Researcher: The target is the ricin B-type lectin domain of beta-galactoside-specific lectin 4 from mistletoe, Viscum album. Its site combines strands and loops, and the binder is an antibody Fv.

The target sequence is APREVTIYGFNDLCMESNGGSVWVETCVSQQNDRWALYGDGSIRPEQNQDQCLTSGRDSVAGINIVSCSGGSSGQRWVFTNEGAILNLKNGLAMDVANPGLGQIIIYPATGKPNQMWLPVP

The starting design is VH: QVQLVQSGAEVKKPGASVKVSCKAFGYTFTIYHIHWVRQAPGQGLEWVGWIRLANGKTNYAQKFQGRVTMTRDTSISTAYMELSRLRSDDTAVYYCARIGWDYETDSWTSYWGQGTMVTVSS VL: DIQMTQSPSSVSASVGDRVTIACRASQSIGFFLNWYQQRPGKAPQLLIYAADTLASGVPSRFSGSGSGTDFTLTINSLQPEDFATYYCQQYQSSPFTFGGGTKLEIK

Predicted complex (target, then binder):
């Protein structure tokens, strides 16, 4: 069974799905900022679990939410002990590029606070 | 080519409202934000607010809260800023700008409209 | 709100000089700081983001440094086209406040 979580990020904001996009926003721990962490490494909106966080050349914004394809390493993520979320396809980390706007990108791992995430049940 | 084209200059009396448009060209409008920034004659830049174009969410500087409304029409790739209850110290050039991570170039970019002069005189 | 204080408010310099402009935030903004150049009658243009990263097409004579609350923009070997007003802006959190500007004038 998947782990259902809120994912806290930089500035105590939460990862939020918004249609096919992903942002950090003020945390409400419901609906759009709730996620299901699957054993296959996929991160899926809790309310729409046939959709997967996706990174790579196929994603319009560098990271987006599209149908889970079942074999794509661009839809597989690793939470590291250092708090990063790394994509298995490209080895890049989820990064809050613009904390005031909530933009999330993929970027080389830096170990800086804007790349630190905490999943909380 | 990314381009933001703003509506023309406006002259208003105190107490009136003004609505400035900002039409975007050359990129996928809805995956970005538009900022509005103003500059009074001879003065510095002042951030007014932003609008998230995907869903219309806004964030305004406190001094404009209650007087500014930012909207967009995604069918024509246009953002709007309306400022009501104008007073003489609202006289400024109003810029729209796309400022932030550019997903096509994988770098930070800024693209600014040409500015719209709003003059409030009694 | 995070207040951004620039100094000096103006500086006179000659072509070839090195100029340093300071920007101080009222609370930590990490490295989330932009620098802009604005020529008279024109919209601002981004020079530097993330405190120290040059925007595309910006000459290498421009550099930025700092983190937390204290930041600097340095222009090495000043050129005639560099006479303009310079602004810092934080993007840690809304409102996205600008510094008051530094006018760089030819001496």
């Amino acid at each position: 069974a998947p782990r259902e979580v809120t994912i806290y990020g930089f500035n105590d904001l939460c990862m939020e799905s918004n249609g096919g996009s992903v942002w950090v926003e003020t945390c409400v721990s419901q609906q759009n900022d709730r996620w299901a962490l699957y054993g296959d490494g996929s991160i899926r909106p809790e309310q729409n679990q046939d959709q997967c966080l996706t990174s790579g050349r196929d994603s319009v914004a560098g990271i987006n939410i599209v149908s889970c394809s079942g074999g794509s390493s661009g839809q597989r993520w690793v939470f590291t002990n250092e708090g990063a979320i790394l994509n298995l396809k490209n080895g890049l980390a989820m990064d809050v590029a613009n904390p005031g706007l909530g933009q999330i990108i993929i970027y080389p791992a830096t170990g800086k606070p804007n790349q630190m995430w905490l999943p909380v049940p | 080519q990314v381009q933001l084209v703003q509506s023309g200059a406006e002259v208003k009396k105190p107490g009136a409202s003004v609505k400035v448009s900002c039409k975007a060209f050359g990129y996928t409008f809805t995956i970005y934000h538009i900022h509005w920034v103003r500059q009074a004659p001879g003065q510095g830049l002042e951030w007014v607010g932003w609008i998230r174009l995907a869903n219309g969410k806004t964030n305004y500087a406190q001094k404009f809260q209650g007087r500014v409304t930012m909207t967009r029409d995604t069918s024509i790739s246009t953002a709007y800023m309306e400022l009501s209850r104008l007073r003489s110290d609202d006289t400024a050039v109003y810029y729209c700008a796309r400022i932030g991570w550019d997903y096509e170039t994988d770098s930070w970019t800024s693209y600014w409209g040409q500015g719209t002069m709003v003059t409030v005189s009694s | 709100d995070i207040q951004m204080t620039q100094s000096p408010s103006s500086v006179s310099a000659s072509v070839g000089d090195r100029v340093t402009i300071a920007c101080r935030a009222s609370q930590s903004i990490g490295f989330f700081l932009n620098w802009y150049q604005q020529r008279p009658g024109k919209a601002p243009q981004l020079l530097i983001y993330a405190a120290d990263t040059l925007a595309s097409g910006v000459p290498s004579r421009f550099s930025g440094s700092g983190s937390g609350t204290d930041f600097t923009l340095t222009i090495n070997s000043l050129q005639p086209e560099d006479f303009a007003t310079y602004y810092c802006q934080q993007y840690q959190s809304s409102p996205f406040t600008f510094g008051g500007g530094t006018k760089l004038e030819i001496k």

How do they meet?

Modeller: Every structure here, and every gain, loss or tie, is a computed estimate rather than a measurement. H: and L: mark the antibody's heavy and light chains, each numbered sequentially, and unprefixed residues are the target's.

H:His33, H:Trp50 and L:Phe96 surround Leu101, while H:Arg52 and H:Lys57 form salt bridges with Glu25. CDR-H3, the third heavy-chain binding loop, reaches Ala61, Asn98, Gln103 and Ile105. The light chain covers Phe10, Asn11, Pro99 and Gly100. Each round starts from the best design so far, the parent sequence, which only an improvement replaces.

Researcher: H:Trp101 rests against Ala97, Ile105 and Tyr107, and its backbone hydrogen-bonds to Gln103. What does H:W101Y do to affinity?

Modeller: Nothing meaningful; predicted affinity holds steady. Tyrosine keeps Ile105 and picks up Ala61 but loses the other contacts. A new backbone hydrogen bond from H:Tyr103 to Ser59 may compensate.

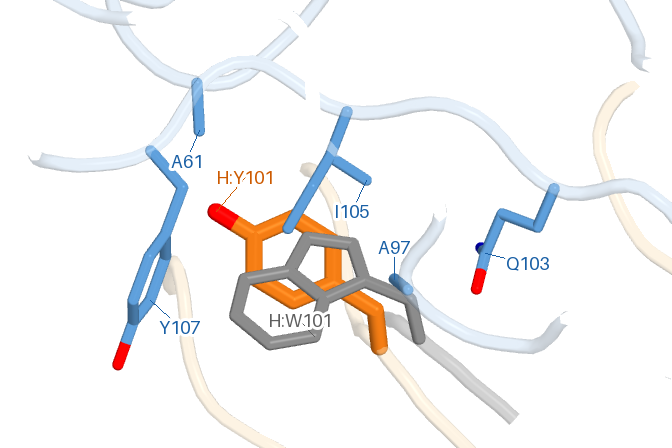
H:W101Y, with the old side chain gray, the new one orange, and target residues including Ala61, Ala97 and Ile105 blue. The close-ups each come from a single predicted structure, whose polar contacts are dashed; the text counts only contacts that most of the models share.

Researcher: L:Gln92 touches Phe10, hydrogen-bonds to Asn11 and pairs backbones with Gly100. Would L:Q92G be preferred over the parent sequence?

Modeller: No; neither is predicted to bind better. Glycine only grazes Asn11, Pro99 and Gly100, though added heavy-chain packing on Val60 and Ala61 may offset that.

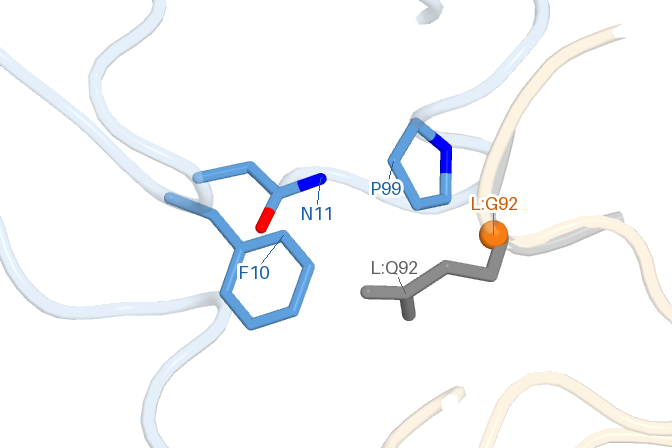
L:Q92G beside target Phe10, Asn11 and Pro99.

Researcher: Would L:Q92A, replacing that same glutamine, be a step backward?

Modeller: No, the prediction is more like standing still. Alanine also gives up the hydrogen bonds, which suggests they contribute little net stability here.

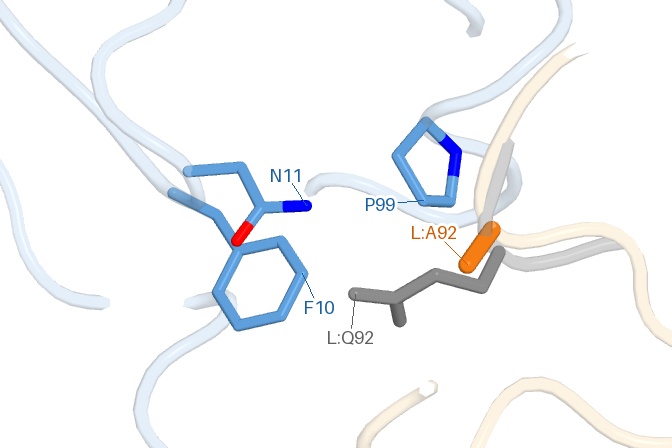
L:Q92A with target Phe10, Asn11 and Pro99.

Researcher: L:Ser94 just brushes Gly100. Would L:S94H tighten or loosen the grip?

Modeller: Loosen it, by the prediction. The variant cannot be placed reliably on the target, so it is only a guess that histidine is too bulky there.

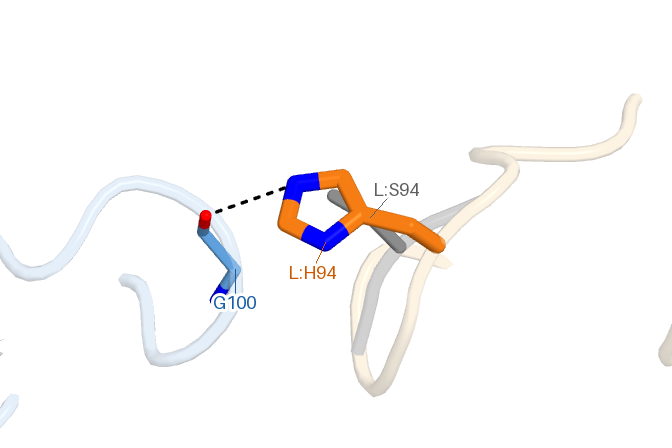
L:S94H near target Gly100.

Researcher: H:Trp108 lies against Asn98. What does H:W108Y do to affinity?

Modeller: It raises predicted affinity, and the mutation joins the parent sequence. Tyrosine hydrogen-bonds to Asn98, whose polar amide probably suits a hydroxyl-bearing ring better than the larger indole.

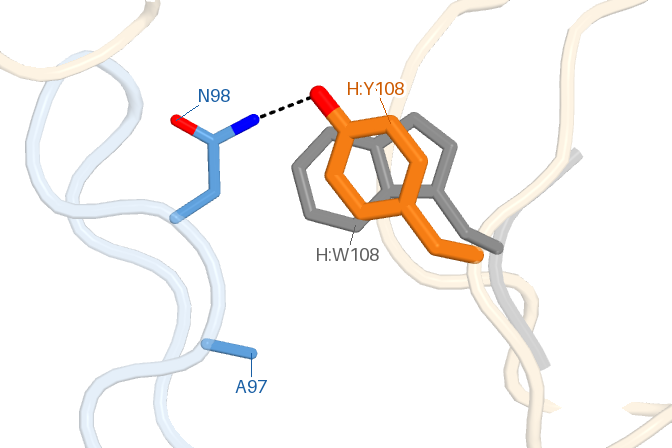
H:W108Y beside target Ala97 and Asn98.

Researcher: H:Gly100 skims Asn98 and Gln103, L:Gly30 has no lasting contact, and L:Gln92 bonds to Asn11 and Gly100. Would a variant with H:G100S, L:G30S and L:Q92D be preferred?

Modeller: Yes, it is predicted to bind far better, and all three carry forward. Aspartate retains both bonding partners, and the serines touch the target only lightly, so contacts don't explain the gain. Replacing glycines may steady the loops, but no single mutation can take the credit.

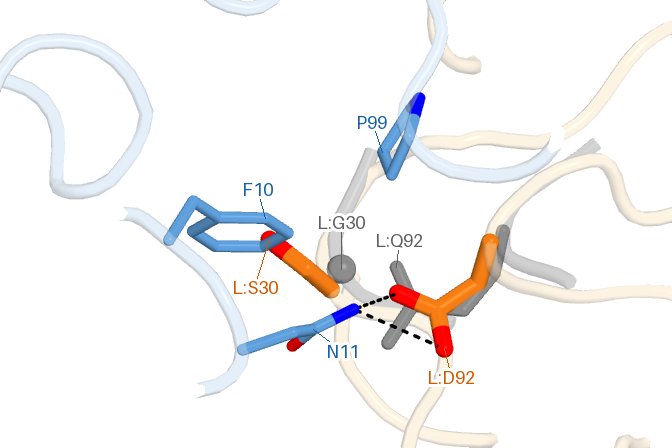
L:Q92D and L:G30S near target Phe10, Asn11 and Pro99.

Researcher: H:Trp101 still meets Ala97, Gln103, Ile105 and Tyr107. Would H:W101Y be a step backward in this parent sequence?

Modeller: Yes, predicted binding worsens sharply. Tyrosine trades Tyr107 for Val60, H:Tyr103 leaves Ile105, and L:Asp92 loses its bond to Asn11. This mutation is neutral in the starting design, so its effect seems to depend on how the surrounding loops sit.

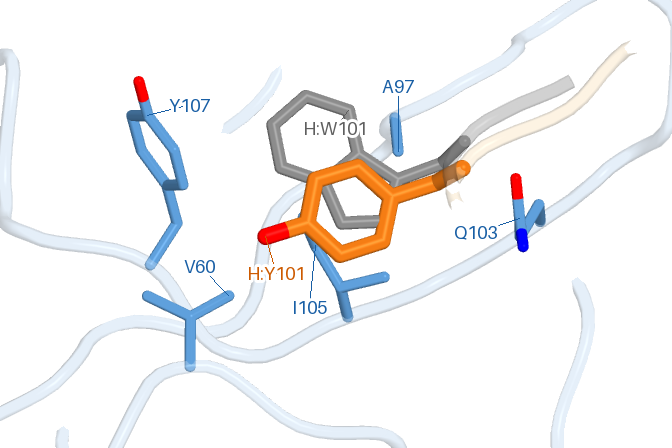
H:W101Y among target Val60, Ala97, Ile105 and Tyr107.

Researcher: Besides that tryptophan, H:Asn55 grazes Asn18, while H:Asp106 and H:Ser110 make no consistent contact. Would H:N55D, H:W101V, H:D106G and H:S110A together tighten or loosen the grip?

Modeller: Tighten it slightly, as modelled, and all four are kept. H:Asp55 hydrogen-bonds to Asn18, and valine packs against Gln103 and Ile105 while preserving the backbone bond. H:Tyr103 now pairs backbones with Ala61. Smaller residues may let CDR-H3 settle differently, though the contributions cannot be separated.

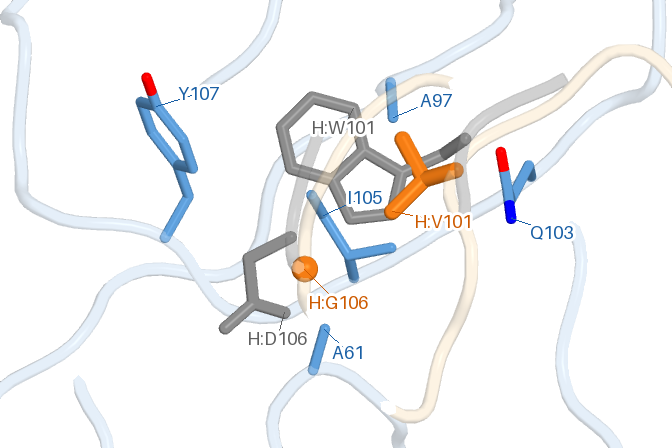
H:W101V and H:D106G with target Ala61, Gln103 and Ile105.

Researcher: H:Asp55 now has that bond to Asn18. What does H:D55Q do to affinity?

Modeller: Computed affinity stays about level. Glutamine rests on Asn18 without the hydrogen bond, and H:Arg52 regains one to the Leu101 backbone, perhaps an even exchange.

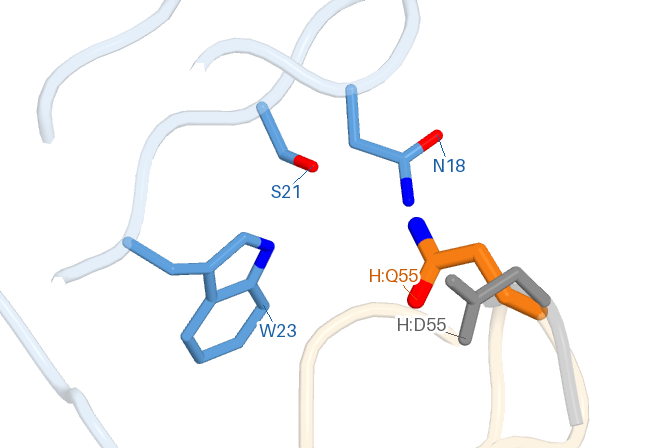
H:D55Q near target Asn18, Ser21 and Trp23.

Researcher: H:Trp50 contacts Leu101, and L:Ser94 brushes Gly100. H:Tyr103 hydrogen-bonds with Val60, Ala61 and Gln103, and lies against Gly62, Gln103 and Ile105. Would a variant with H:W50L, H:Y103E and L:S94Y be preferred?

Modeller: No, the parent sequence is predicted to bind far better. No dependable structure emerges. Removing two aromatic contacts could be costly, as could another large ring replacing L:Ser94.

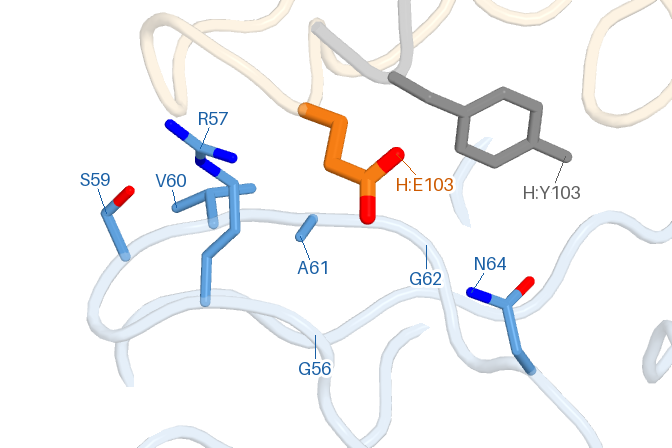
H:Y103E beside the target stretch containing Val60, Ala61 and Gly62.

Researcher: H:Ser100 sits at the edge of contact with Asn98, Leu101 and Gln103. Would H:S100Y be a step backward?

Modeller: Yes, modelled binding worsens. Tyrosine presses against Leu101 and Gln103, but the hydrogen bonds from H:Tyr103 to Gln103 and from H:Asp55 to Asn18 disappear. Its bulk probably displaces useful interactions.

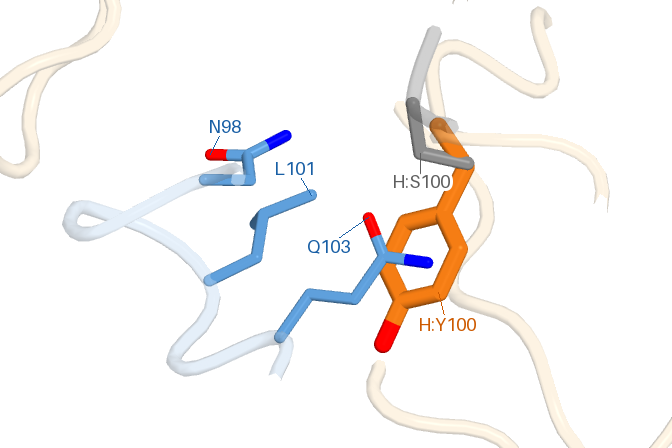
H:S100Y with target Asn98, Leu101 and Gln103.

Researcher: L:Asp92 bonds to Asn11 and, backbone to backbone, to Gly100. Would L:D92L tighten or loosen the grip?

Modeller: Neither is expected. Leucine keeps the backbone bond, and its nonpolar packing on Phe10 and Pro99 may make up for losing Asn11.

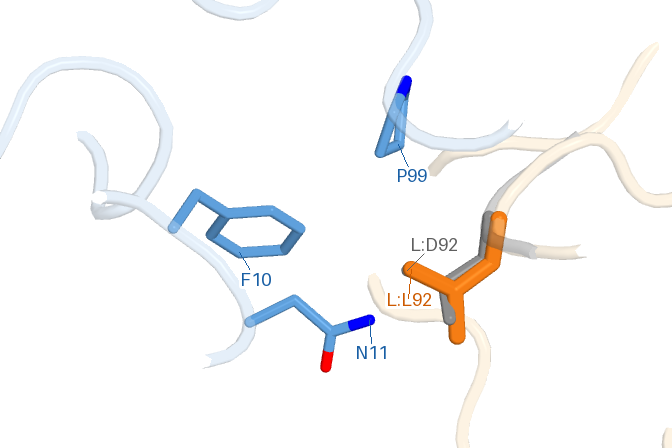
L:D92L beside target Phe10, Asn11 and Pro99.

Researcher: H:Val101 touches Ile105 and Gln103, bonding to the latter through its backbone, and H:Ser100 and L:Asp92 are as just described. What do H:S100G, H:V101Y and L:D92L together do to affinity?

Modeller: They lower predicted affinity greatly. Tyrosine reaches Ala97 and Tyr107, but glycine loses touch with the target and the bond from H:Tyr108 to Asn98 breaks. Since L:D92L alone is neutral, suspicion falls on the CDR-H3 pair.

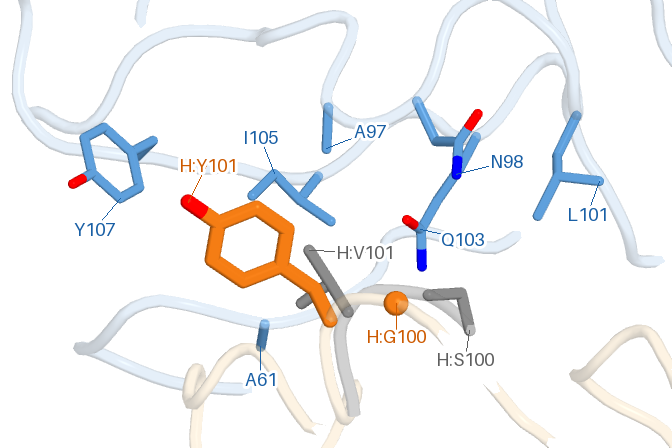
H:V101Y and H:S100G among target Ala97, Asn98, Ile105 and Tyr107.

Researcher: H:Arg52 lies on Trp23 and pairs with Glu25, H:Asp55 bonds to Asn18, H:Val101 meets Gln103 and Ile105, and L:Phe32 covers Phe10, Pro99 and Asn114. Would a variant with H:R52I, H:D55N, H:V101N and L:F32Y be preferred?

Modeller: No, the prediction strongly favors the parent sequence. The variant's placement is too uncertain to read contacts from. Isoleucine cannot form the salt bridge, and two nonpolar packing residues become more polar, so several causes are plausible.

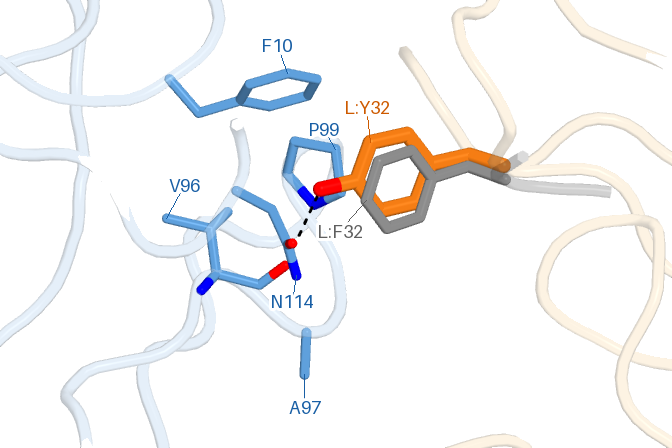
L:F32Y near target Phe10, Pro99 and Asn114.

Researcher: Back to L:Asp92 and its bonds to Asn11 and Gly100. Would L:D92A be a step backward?

Modeller: No, computed binding hardly moves. Alanine loses both bonds, but H:Trp50 and L:Ser94 gain hydrogen bonds to the Gly100 backbone, possibly filling in.

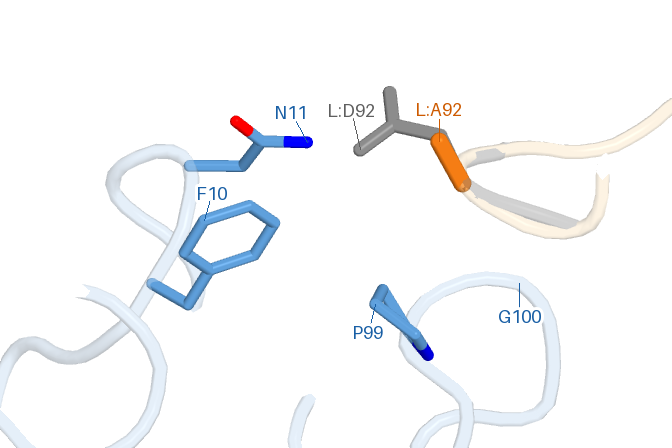
L:D92A with target Asn11, Pro99 and Gly100.

Researcher: H:Gly106 grazes Ala61, H:Asp55 holds Asn18, H:Val101 meets Gln103 and Ile105, and L:Asp92 holds Asn11 and Gly100. Would H:D55N, H:V101Y, H:G106D and L:D92L tighten or loosen the grip?

Modeller: Neither, in the prediction. The Asn18 bond goes, tyrosine spreads over Ala61, Ala97, Ile105 and Tyr107, and H:Asp106 touches Val60. So H:Tyr101 and L:Leu92 can be tolerated together, here with H:Ser100 and the bond from H:Tyr108 to Asn98 intact.

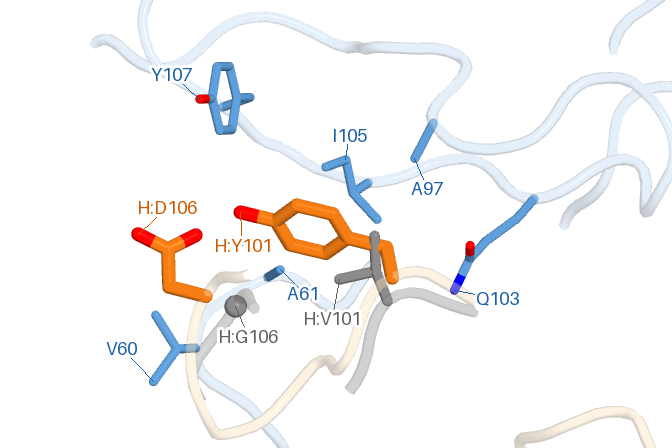
H:V101Y and H:G106D among target Val60, Ala61, Ile105 and Tyr107.

Researcher: L:Phe96 rests on Gly100 and Leu101, while H:Ser100, H:Val101 and L:Asp92 have their earlier contacts. What do H:S100G, H:V101Y, L:D92F and L:F96Y do to affinity?

Modeller: Predicted affinity falls steeply. L:Phe92 contacts Phe10 and Asn11, and L:Tyr96 hydrogen-bonds to Asn98 and the Leu101 backbone, but H:Tyr108 loses Asn98 again. Both rounds containing H:S100G share that loss, suggesting serine supports the loop's shape, although neither isolates it.

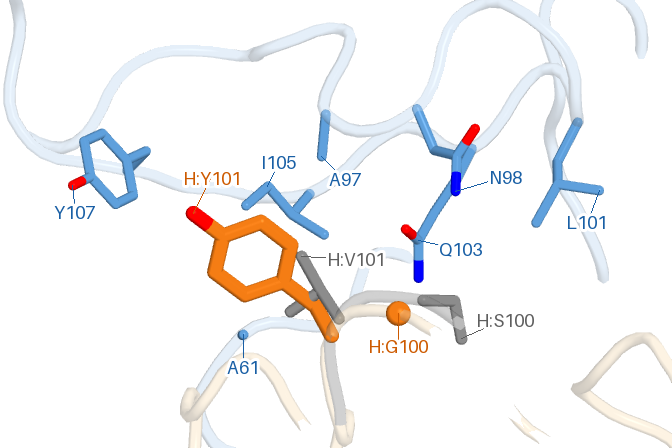
H:V101Y and H:S100G near target Asn98, Leu101, Gln103 and Ile105.

Researcher: H:Thr105 has no persistent contact with the target. Would H:T105L be preferred over the parent sequence?

Modeller: Yes, it is predicted to bind slightly better, and it is kept. Leucine has no persistent contact either, and H:His33 comes off Trp23, so the contacts leave this gain unexplained.

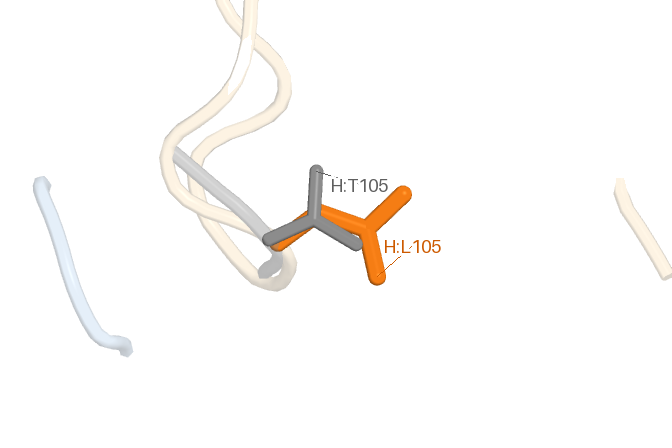
H:T105L, with no target residue close enough to draw.

Researcher: Which design is best overall?

Modeller: That one, predicted to bind far better than the start. It carries H:N55D, H:G100S, H:W101V, H:T105L, H:D106G, H:W108Y, H:S110A, L:G30S and L:Q92D, and its interface is modelled with confidence.

Its sequence is VH: QVQLVQSGAEVKKPGASVKVSCKAFGYTFTIYHIHWVRQAPGQGLEWVGWIRLADGKTNYAQKFQGRVTMTRDTSISTAYMELSRLRSDDTAVYYCARISVDYELGSYTAYWGQGTMVTVSS VL: DIQMTQSPSSVSASVGDRVTIACRASQSISFFLNWYQQRPGKAPQLLIYAADTLASGVPSRFSGSGSGTDFTLTINSLQPEDFATYYCQQYDSSPFTFGGGTKLEIK

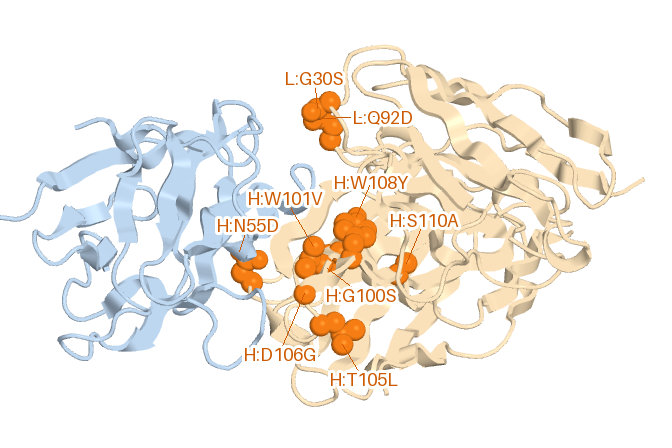
The whole final complex, with the target pale blue, the binder pale orange, and side chains that differ from the start as orange spheres.

Researcher: What does this target want from a binder?

Modeller: The predictions favor rings around Pro99, Gly100 and Leu101, supplied by H:His33, H:Trp50, L:Phe32, L:Tyr91 and L:Phe96, and positive charges facing Glu25, from H:Arg52 and H:Lys57. H:Tyr103 links the Val60 loop to Gln103 and Ile105. None of these is mutated alone, so their importance is inferred mainly from contacts.

The clearest single gain is H:Tyr108, a hydrogen-bond partner for Asn98. The predictions also favor small H:Ser100 and compact, nonpolar H:Val101 against Ile105, although both arrive with other mutations, and they lean slightly toward H:Leu105. L:Asp92 is permissive, with alanine or leucine doing about as well, and glutamine can stand in for H:Asp55.

They argue against bulky rings replacing H:Ser100 or L:Ser94, against combining H:S100G with H:V101Y, and against changing several aromatic or charged anchors at once. Extra contacts are no guarantee of better predicted binding, especially when the CDR-H3 hydrogen bonds to Asn98 or Gln103 are lost in exchange.